The target is a cupin domain from Actinomycetes, possibly one domain of a larger protein. Its site is made mostly of strands and their connecting loops, where valines, prolines, alanines and leucines lie among a few charged side chains.

Target sequence: MVSFLGRRSVGAVVVPPAEALDYRPAEWAGALVVVEHGTLEVECANGVGARFEAGAVLTFANVRPRRLLNPGAVPLVLSMVRPTPHRR

The binder is an antibody Fv with this starting sequence: VH: EVQLVESGGGLVQPKGSLKLSCAASGFSSSDLYANWVRQAPGKGLEWVARIGIKSFNFATYYADSVKDRFTISRDDSQSMLYLQMNNLKTEDTAMYYCVRKRYGFSSESRPYLFQYWGQGTLVTVSA VL: DIQMTQSTSSLSASLGDRVTISCRASQDLYFVLNWYQQKPDGTVKVLIYYANNLASGVPSRFSGSGSGTDYSLTISNLEQEDIATYFCQQFVGVRLTFGGGTKLEIK

All structures and outcomes here are computed rather than measured, and real binding may differ. Numbering runs sequentially along each chain, without an antibody scheme. Binder residues are always marked heavy or light, and all others belong to the target.

In the starting model, heavy Arg50 and heavy Lys101 form salt bridges with target Glu19, while heavy Phe56 lies across Ala18, Glu19, Leu69 and Asn70. The light chain covers a nonpolar patch that includes Val14, Pro75 and Val77. Each variant is made from the best design so far and compared with it.

After heavy I53L, the binder is predicted to lose affinity. Heavy Ile53, in CDR-H2, only grazes Ala20 and Arg67, yet the leucine variant cannot be placed reliably on the target. Such light contacts do not explain the loss, and isoleucine stays.

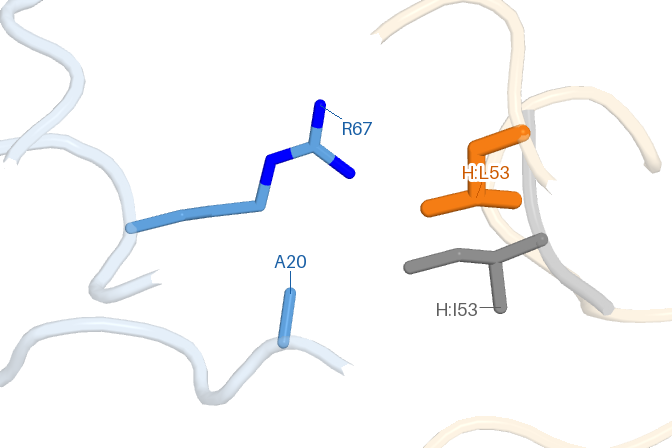
Heavy I53L beside target Ala20 and Arg67, with the old side chain gray, the new one orange and target residues blue. Here and below, any dashes link polar atoms that lie close in one sampled model; the description keeps to bonds found in a majority of the models.

With heavy R50S and heavy F56Y, the modelled interface is far worse, and no dependable pose emerges. Serine gives up the charge and reach with which heavy Arg50 engages Glu19 and the Pro17 backbone, while tyrosine brings a hydroxyl to a largely nonpolar contact. Either CDR-H2 edit could be responsible, and both are dropped.

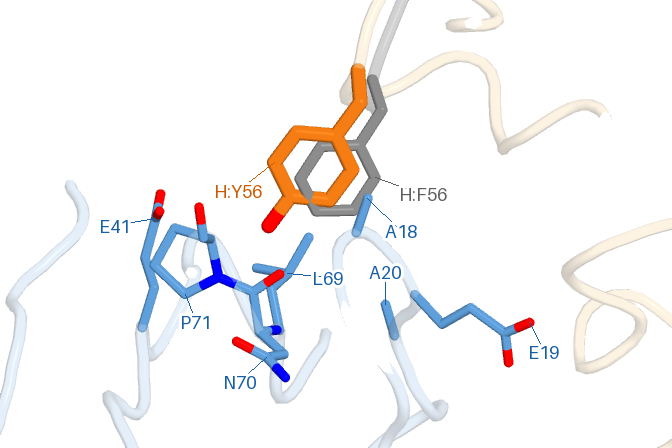
Heavy F56Y among target Ala18, Glu19, Leu69 and Asn70.

Prediction places light V32L above the best design so far. Valine at this CDR-L1 position rests on Val14 alone, whereas the longer leucine also reaches Pro16 and Pro75, probably burying more of the nonpolar patch. Elsewhere, the backbone of heavy Ser107 gains a hydrogen bond to Glu27. The edit is carried forward.

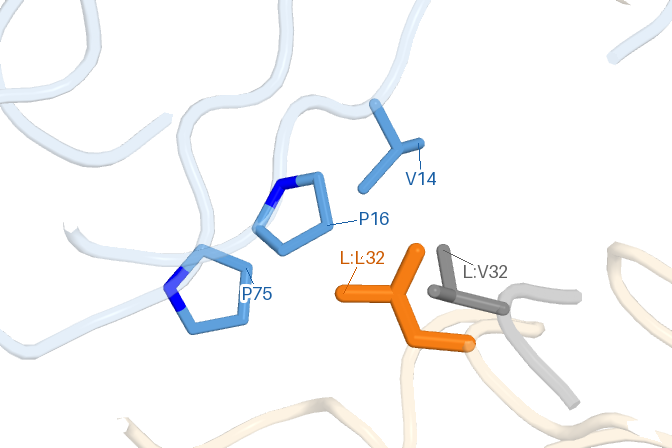
Light V32L with target Val14, Pro16 and Pro75.

After light L32F, affinity is expected to fall. The ring keeps Val14 and Pro75 but misses Pro16. Light Tyr50 also loses a hydrogen bond to the Val14 backbone, and heavy Tyr61 leaves Ala18. The position seems to suit a side chain longer than valine but less bulky than phenylalanine, so leucine remains.

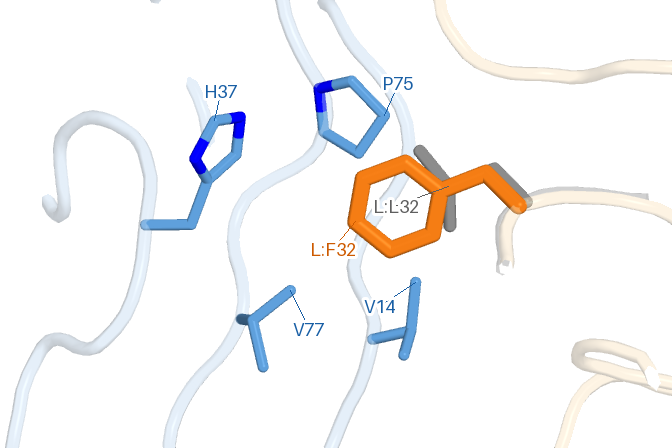
Light L32F with target Val14, His37, Pro75 and Val77.

With heavy G104S, the computed interface is about as good as before. Neither residue makes a lasting target contact from this CDR-H3 position, which may be why a small side chain is tolerated. Glycine is retained.

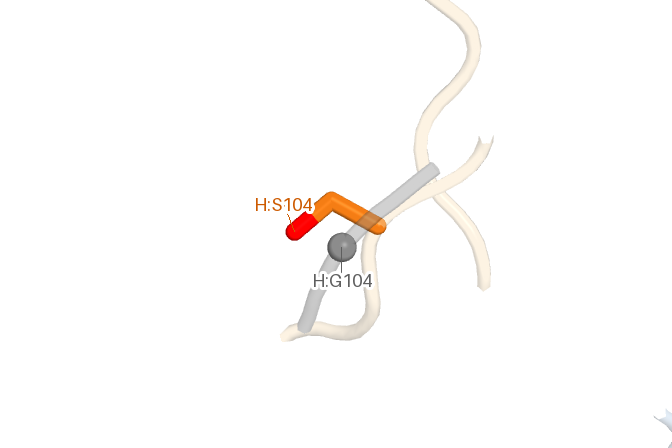
Heavy G104S, with no target residue near enough to be drawn.

Prediction puts heavy F56L level with the best design so far. Leucine preserves the CDR-H2 contacts with Ala18, Glu19 and Leu69, and exchanges Ala20 and Asn70 for Pro71. Nonpolar bulk appears to matter more here than aromatic character, but the edit is not adopted.

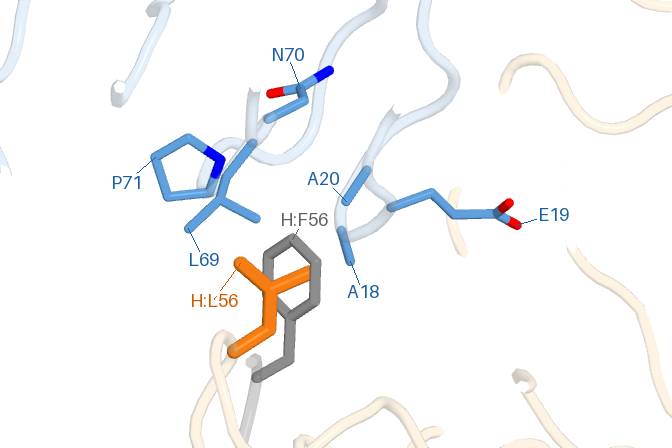
Heavy F56L among target Ala18, Glu19, Ala20, Leu69, Asn70 and Pro71.

After heavy G52A and light Y30F, predicted affinity is about the same. The alanine adds a faint touch on Ala18 where glycine in CDR-H2 has no steady contact. In CDR-L1, light Tyr30 rests on Pro75, and phenylalanine extends that contact to His37 and Val77, suggesting that the hydroxyl is dispensable. Neither edit is kept.

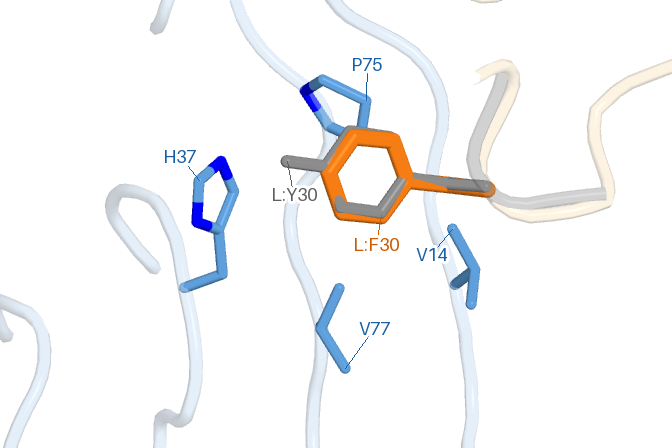
Light Y30F with target Val14, His37, Pro75 and Val77.

With heavy Y33S and heavy P111N, the modelled interface is likely on a par with the best design so far. Heavy Tyr33, in CDR-H1, lies against Glu19 and hydrogen-bonds to the Ala20 backbone; serine instead bonds to Glu19 through both backbone and side chain. In CDR-H3, asparagine brushes Val13 where proline has no regular partner. The pose shifts, heavy Tyr103 gains Leu21, and heavy Asp31 loses its salt bridge to Arg67. Gains and losses seem to cancel, and the pair is set aside.

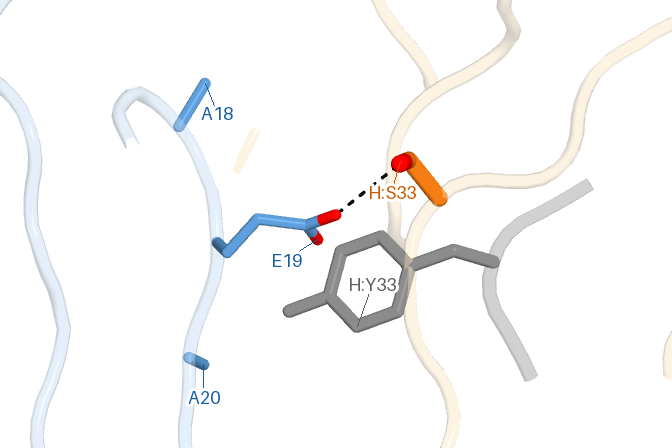
Heavy Y33S beside target Ala18, Glu19 and Ala20.

Heavy K101H with heavy S107Y is computed to rank level with the best design so far. Histidine replaces the salt bridge to Glu19 with a hydrogen bond, so the carboxylate keeps a polar partner. Tyrosine trades a backbone hydrogen bond to Glu27 for contact with Met80, while heavy Ser106 takes up a bond to Glu27. These CDR-H3 edits are not carried forward.

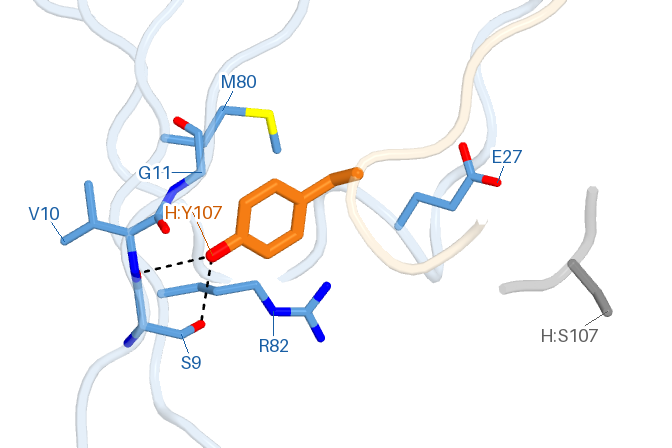
Heavy S107Y near target Gly11, Glu27, Met80 and Arg82.

After heavy Y103D and light Y50P, the binder is expected to lose affinity. Heavy Tyr103, in CDR-H3, lies against Glu19, and light Tyr50, in CDR-L2, both touches Val14 and bonds to its backbone. Neither replacement holds a contact, and the pose shifts. Aspartate may be repelled by Glu19 and proline cannot donate a hydrogen bond, but their effects cannot be separated. Both tyrosines stay.

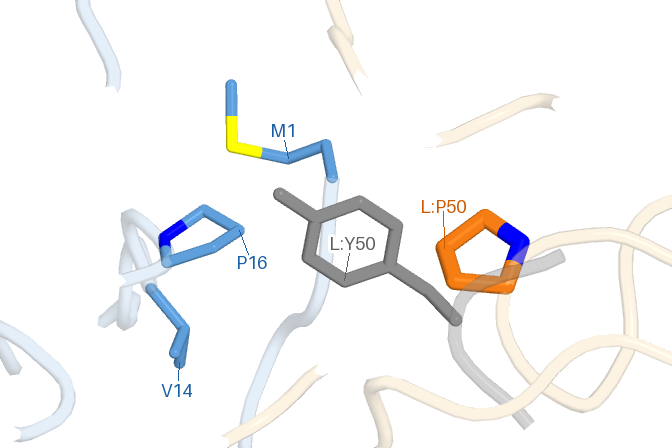
Light Y50P with target Met1, Val14 and Pro16.

With heavy K101N and heavy F105L, both in CDR-H3, the predicted interface is worse. The short, neutral asparagine loses the salt bridge to Glu19 and, unlike histidine, supplies no substitute. Leucine keeps the phenylalanine's contacts with Val13 and Leu21 and adds Glu27 and Trp28, but a backbone hydrogen bond to Arg24 disappears and the binder sits differently. Releasing Glu19 is a plausible cause, though not an isolated one. The pair is discarded.

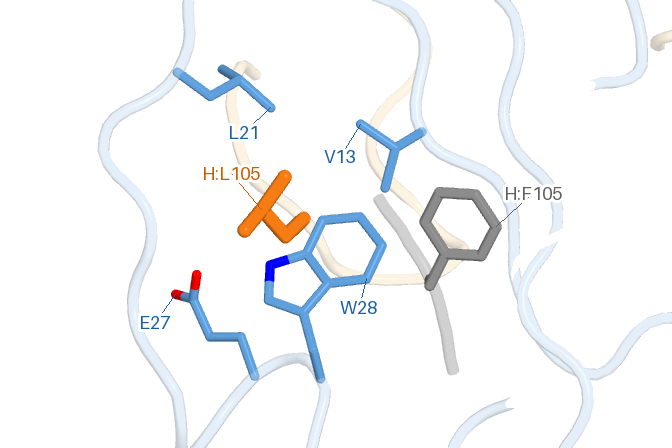
Heavy F105L among target Val13, Leu21, Glu27 and Trp28.

Modelling ranks heavy Y112H alongside the best design so far. The CDR-H3 tyrosine only skims Arg24, and histidine has no persistent contact, so little seems to be at stake. Nearby contacts rearrange, with heavy Phe105 moving from Val13 to lie against Arg24 and Glu27. Tyrosine is retained.

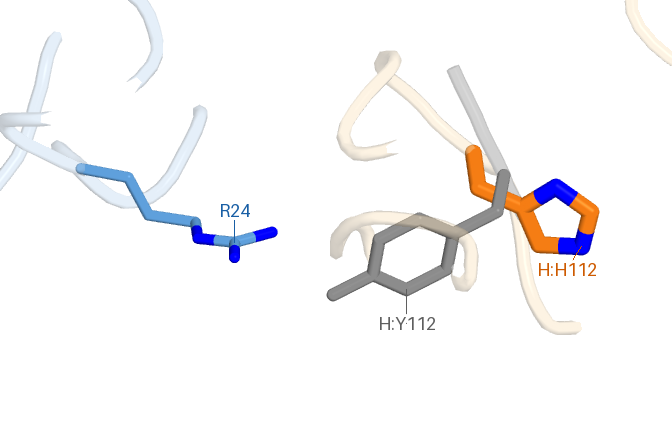
Heavy Y112H beside target Arg24.

After heavy Y103D and light L32P, predicted affinity drops sharply, and the binder finds no reliable placement. The edits remove both the ring on Glu19 and the leucine spanning Val14, Pro16 and Pro75. The earlier variant with this aspartate suffers less, which suggests that proline is costly here, although that variant has its own second edit. Neither edit is kept.

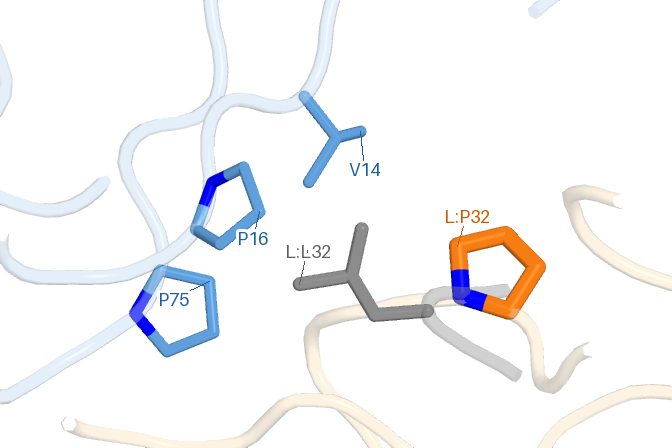
Light L32P with target Val14, Pro16 and Pro75.

With heavy S109N and heavy P111I, the computed interface is better. Asparagine gives up the serine's hydrogen bonds to Glu27 and Arg82 and settles against Gly11. Isoleucine reaches Val13 and Leu21, where proline makes no steady contact, and heavy Gly104 gains a backbone-to-backbone hydrogen bond with Asp22. Added nonpolar burial and a less constrained CDR-H3 may both help, but the credit belongs to the pair, which is carried forward.

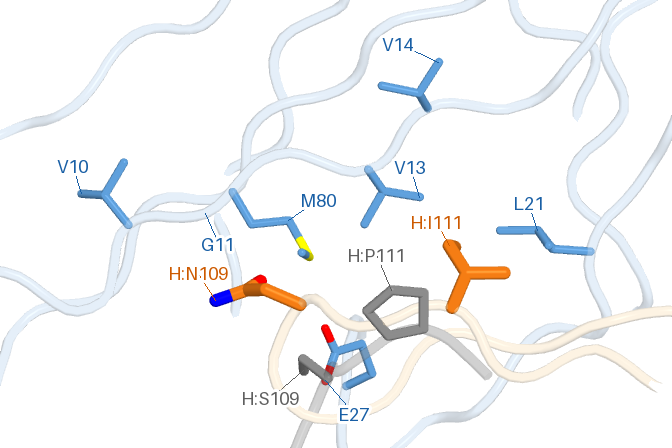
Heavy S109N and heavy P111I near target Gly11, Val13, Leu21 and Glu27.

Prediction places heavy R50V with heavy Y103F far below the best design so far, without a trustworthy pose. Before the edits, heavy Arg50 pairs with Glu19, while heavy Tyr103 lies against Ala20, Asp22 and Arg67 and hydrogen-bonds to that arginine. Valine lacks the charge and phenylalanine the hydroxyl. Both variants that remove heavy Arg50 fare very poorly, which points to its importance without isolating it. The edits are dropped.

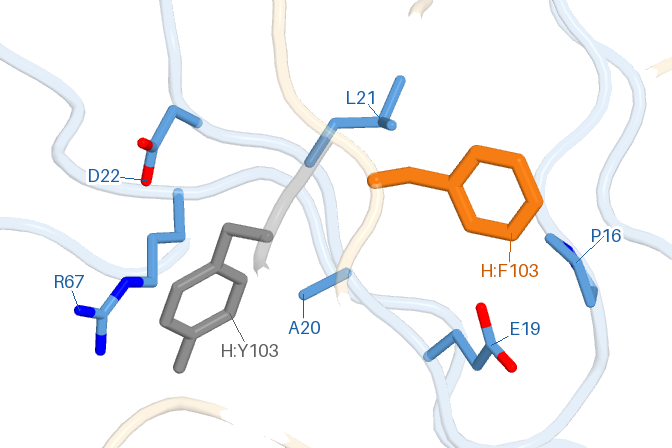
Heavy Y103F among target Glu19, Ala20, Asp22 and Arg67.

After heavy S107T and light Y30L, a large loss of affinity is expected. Threonine forfeits only a glancing contact with Glu27, but leucine loses the tyrosine's hold on Pro75 and Val77. The pose shifts, breaking the salt bridges from heavy Asp31 to Arg67 and from heavy Lys101 to Glu19. Since phenylalanine is tolerated at light position 30, a broad ring may be needed there, though threonine could share the blame. Neither edit is adopted.

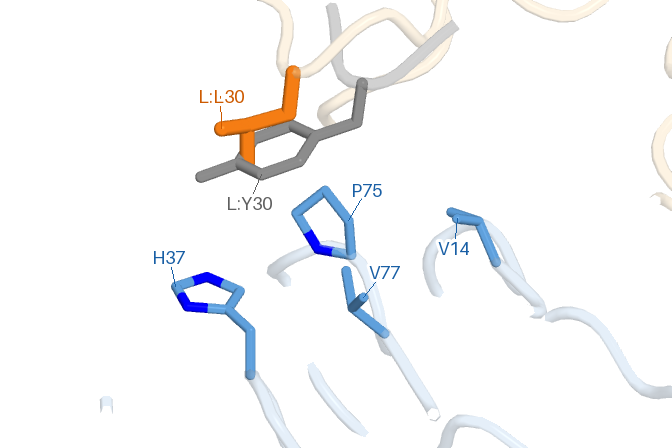
Light Y30L with target Val14, His37, Pro75 and Val77.

With heavy S55T and light V92A, the modelled interface is far better. In CDR-H2, serine hydrogen-bonds to Glu43, whereas threonine bonds to Arg67 and, larger by a methyl group, presses against Arg67 and Leu69. In CDR-L3, the valine's contact with Pro75 gives way to faint alanine contacts with Pro17, Ala73, Val74 and Pro75. The smaller residue may let its neighbours settle, as light Tyr30 now reaches His37. Heavy Asn109 also gains a hydrogen bond to Arg24, although heavy Gly104 loses its bond to Asp22. The two contributions cannot be told apart, and both edits are kept.

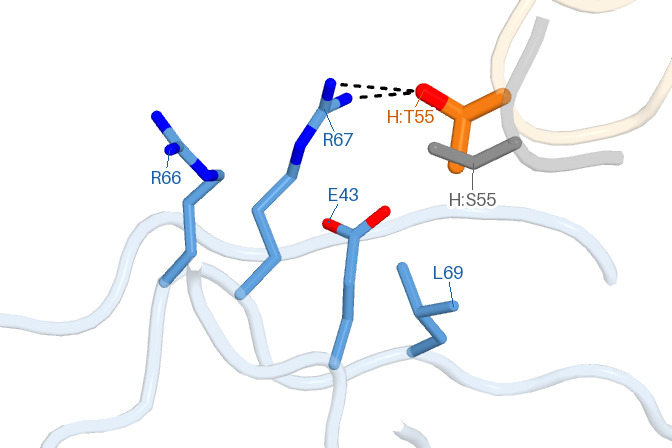
Heavy S55T among target Glu43, Arg66, Arg67 and Leu69.

The best design overall combines heavy S55T, S109N and P111I with light V32L and V92A. It is predicted to be far better than the start, and its interface is modelled with confidence.

Final sequence: VH: EVQLVESGGGLVQPKGSLKLSCAASGFSSSDLYANWVRQAPGKGLEWVARIGIKTFNFATYYADSVKDRFTISRDDSQSMLYLQMNNLKTEDTAMYYCVRKRYGFSSENRIYLFQYWGQGTLVTVSA VL: DIQMTQSTSSLSASLGDRVTISCRASQDLYFLLNWYQQKPDGTVKVLIYYANNLASGVPSRFSGSGSGTDYSLTISNLEQEDIATYFCQQFAGVRLTFGGGTKLEIK

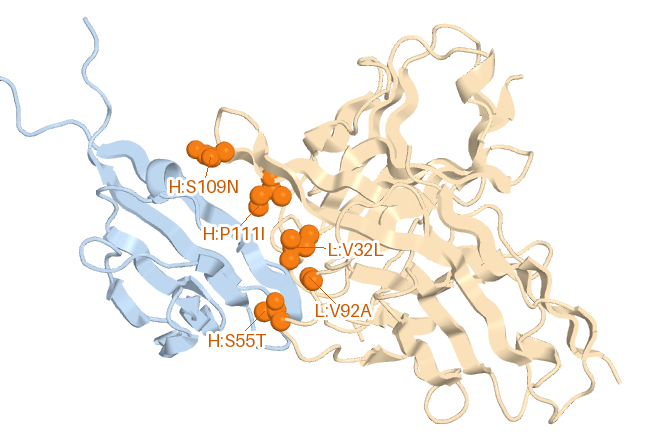
The whole final complex, with the target pale blue, the binder pale orange and side chains that differ from the start as orange spheres.

The predictions favor a binder that surrounds target Glu19 with polar partners and covers the nonpolar surfaces on either side. At the centre, they favor lysine or another hydrogen-bond donor that reaches Glu19 from heavy position 101, supported by heavy Tyr103 and by heavy Arg50 at the Pro17 backbone. Toward Arg67 and Leu69, they favor threonine at heavy 55 beside phenylalanine or leucine at heavy 56. Toward Leu21 and Arg24, they favor heavy Ile111 together with heavy Asn109. On the valine and proline patch, they favor leucine at light 32, an aromatic ring at light 30 and, in company with heavy Thr55, a small alanine at light 92.

Among single edits, the predictions disfavor phenylalanine at light 32 and leucine at heavy 53. With less certainty, because the edits come in pairs, they also argue against removing heavy Arg50, leaving heavy 101 out of reach of Glu19, placing an acid at heavy 103, losing the ring at light 30, or putting proline at light 32 or light 50.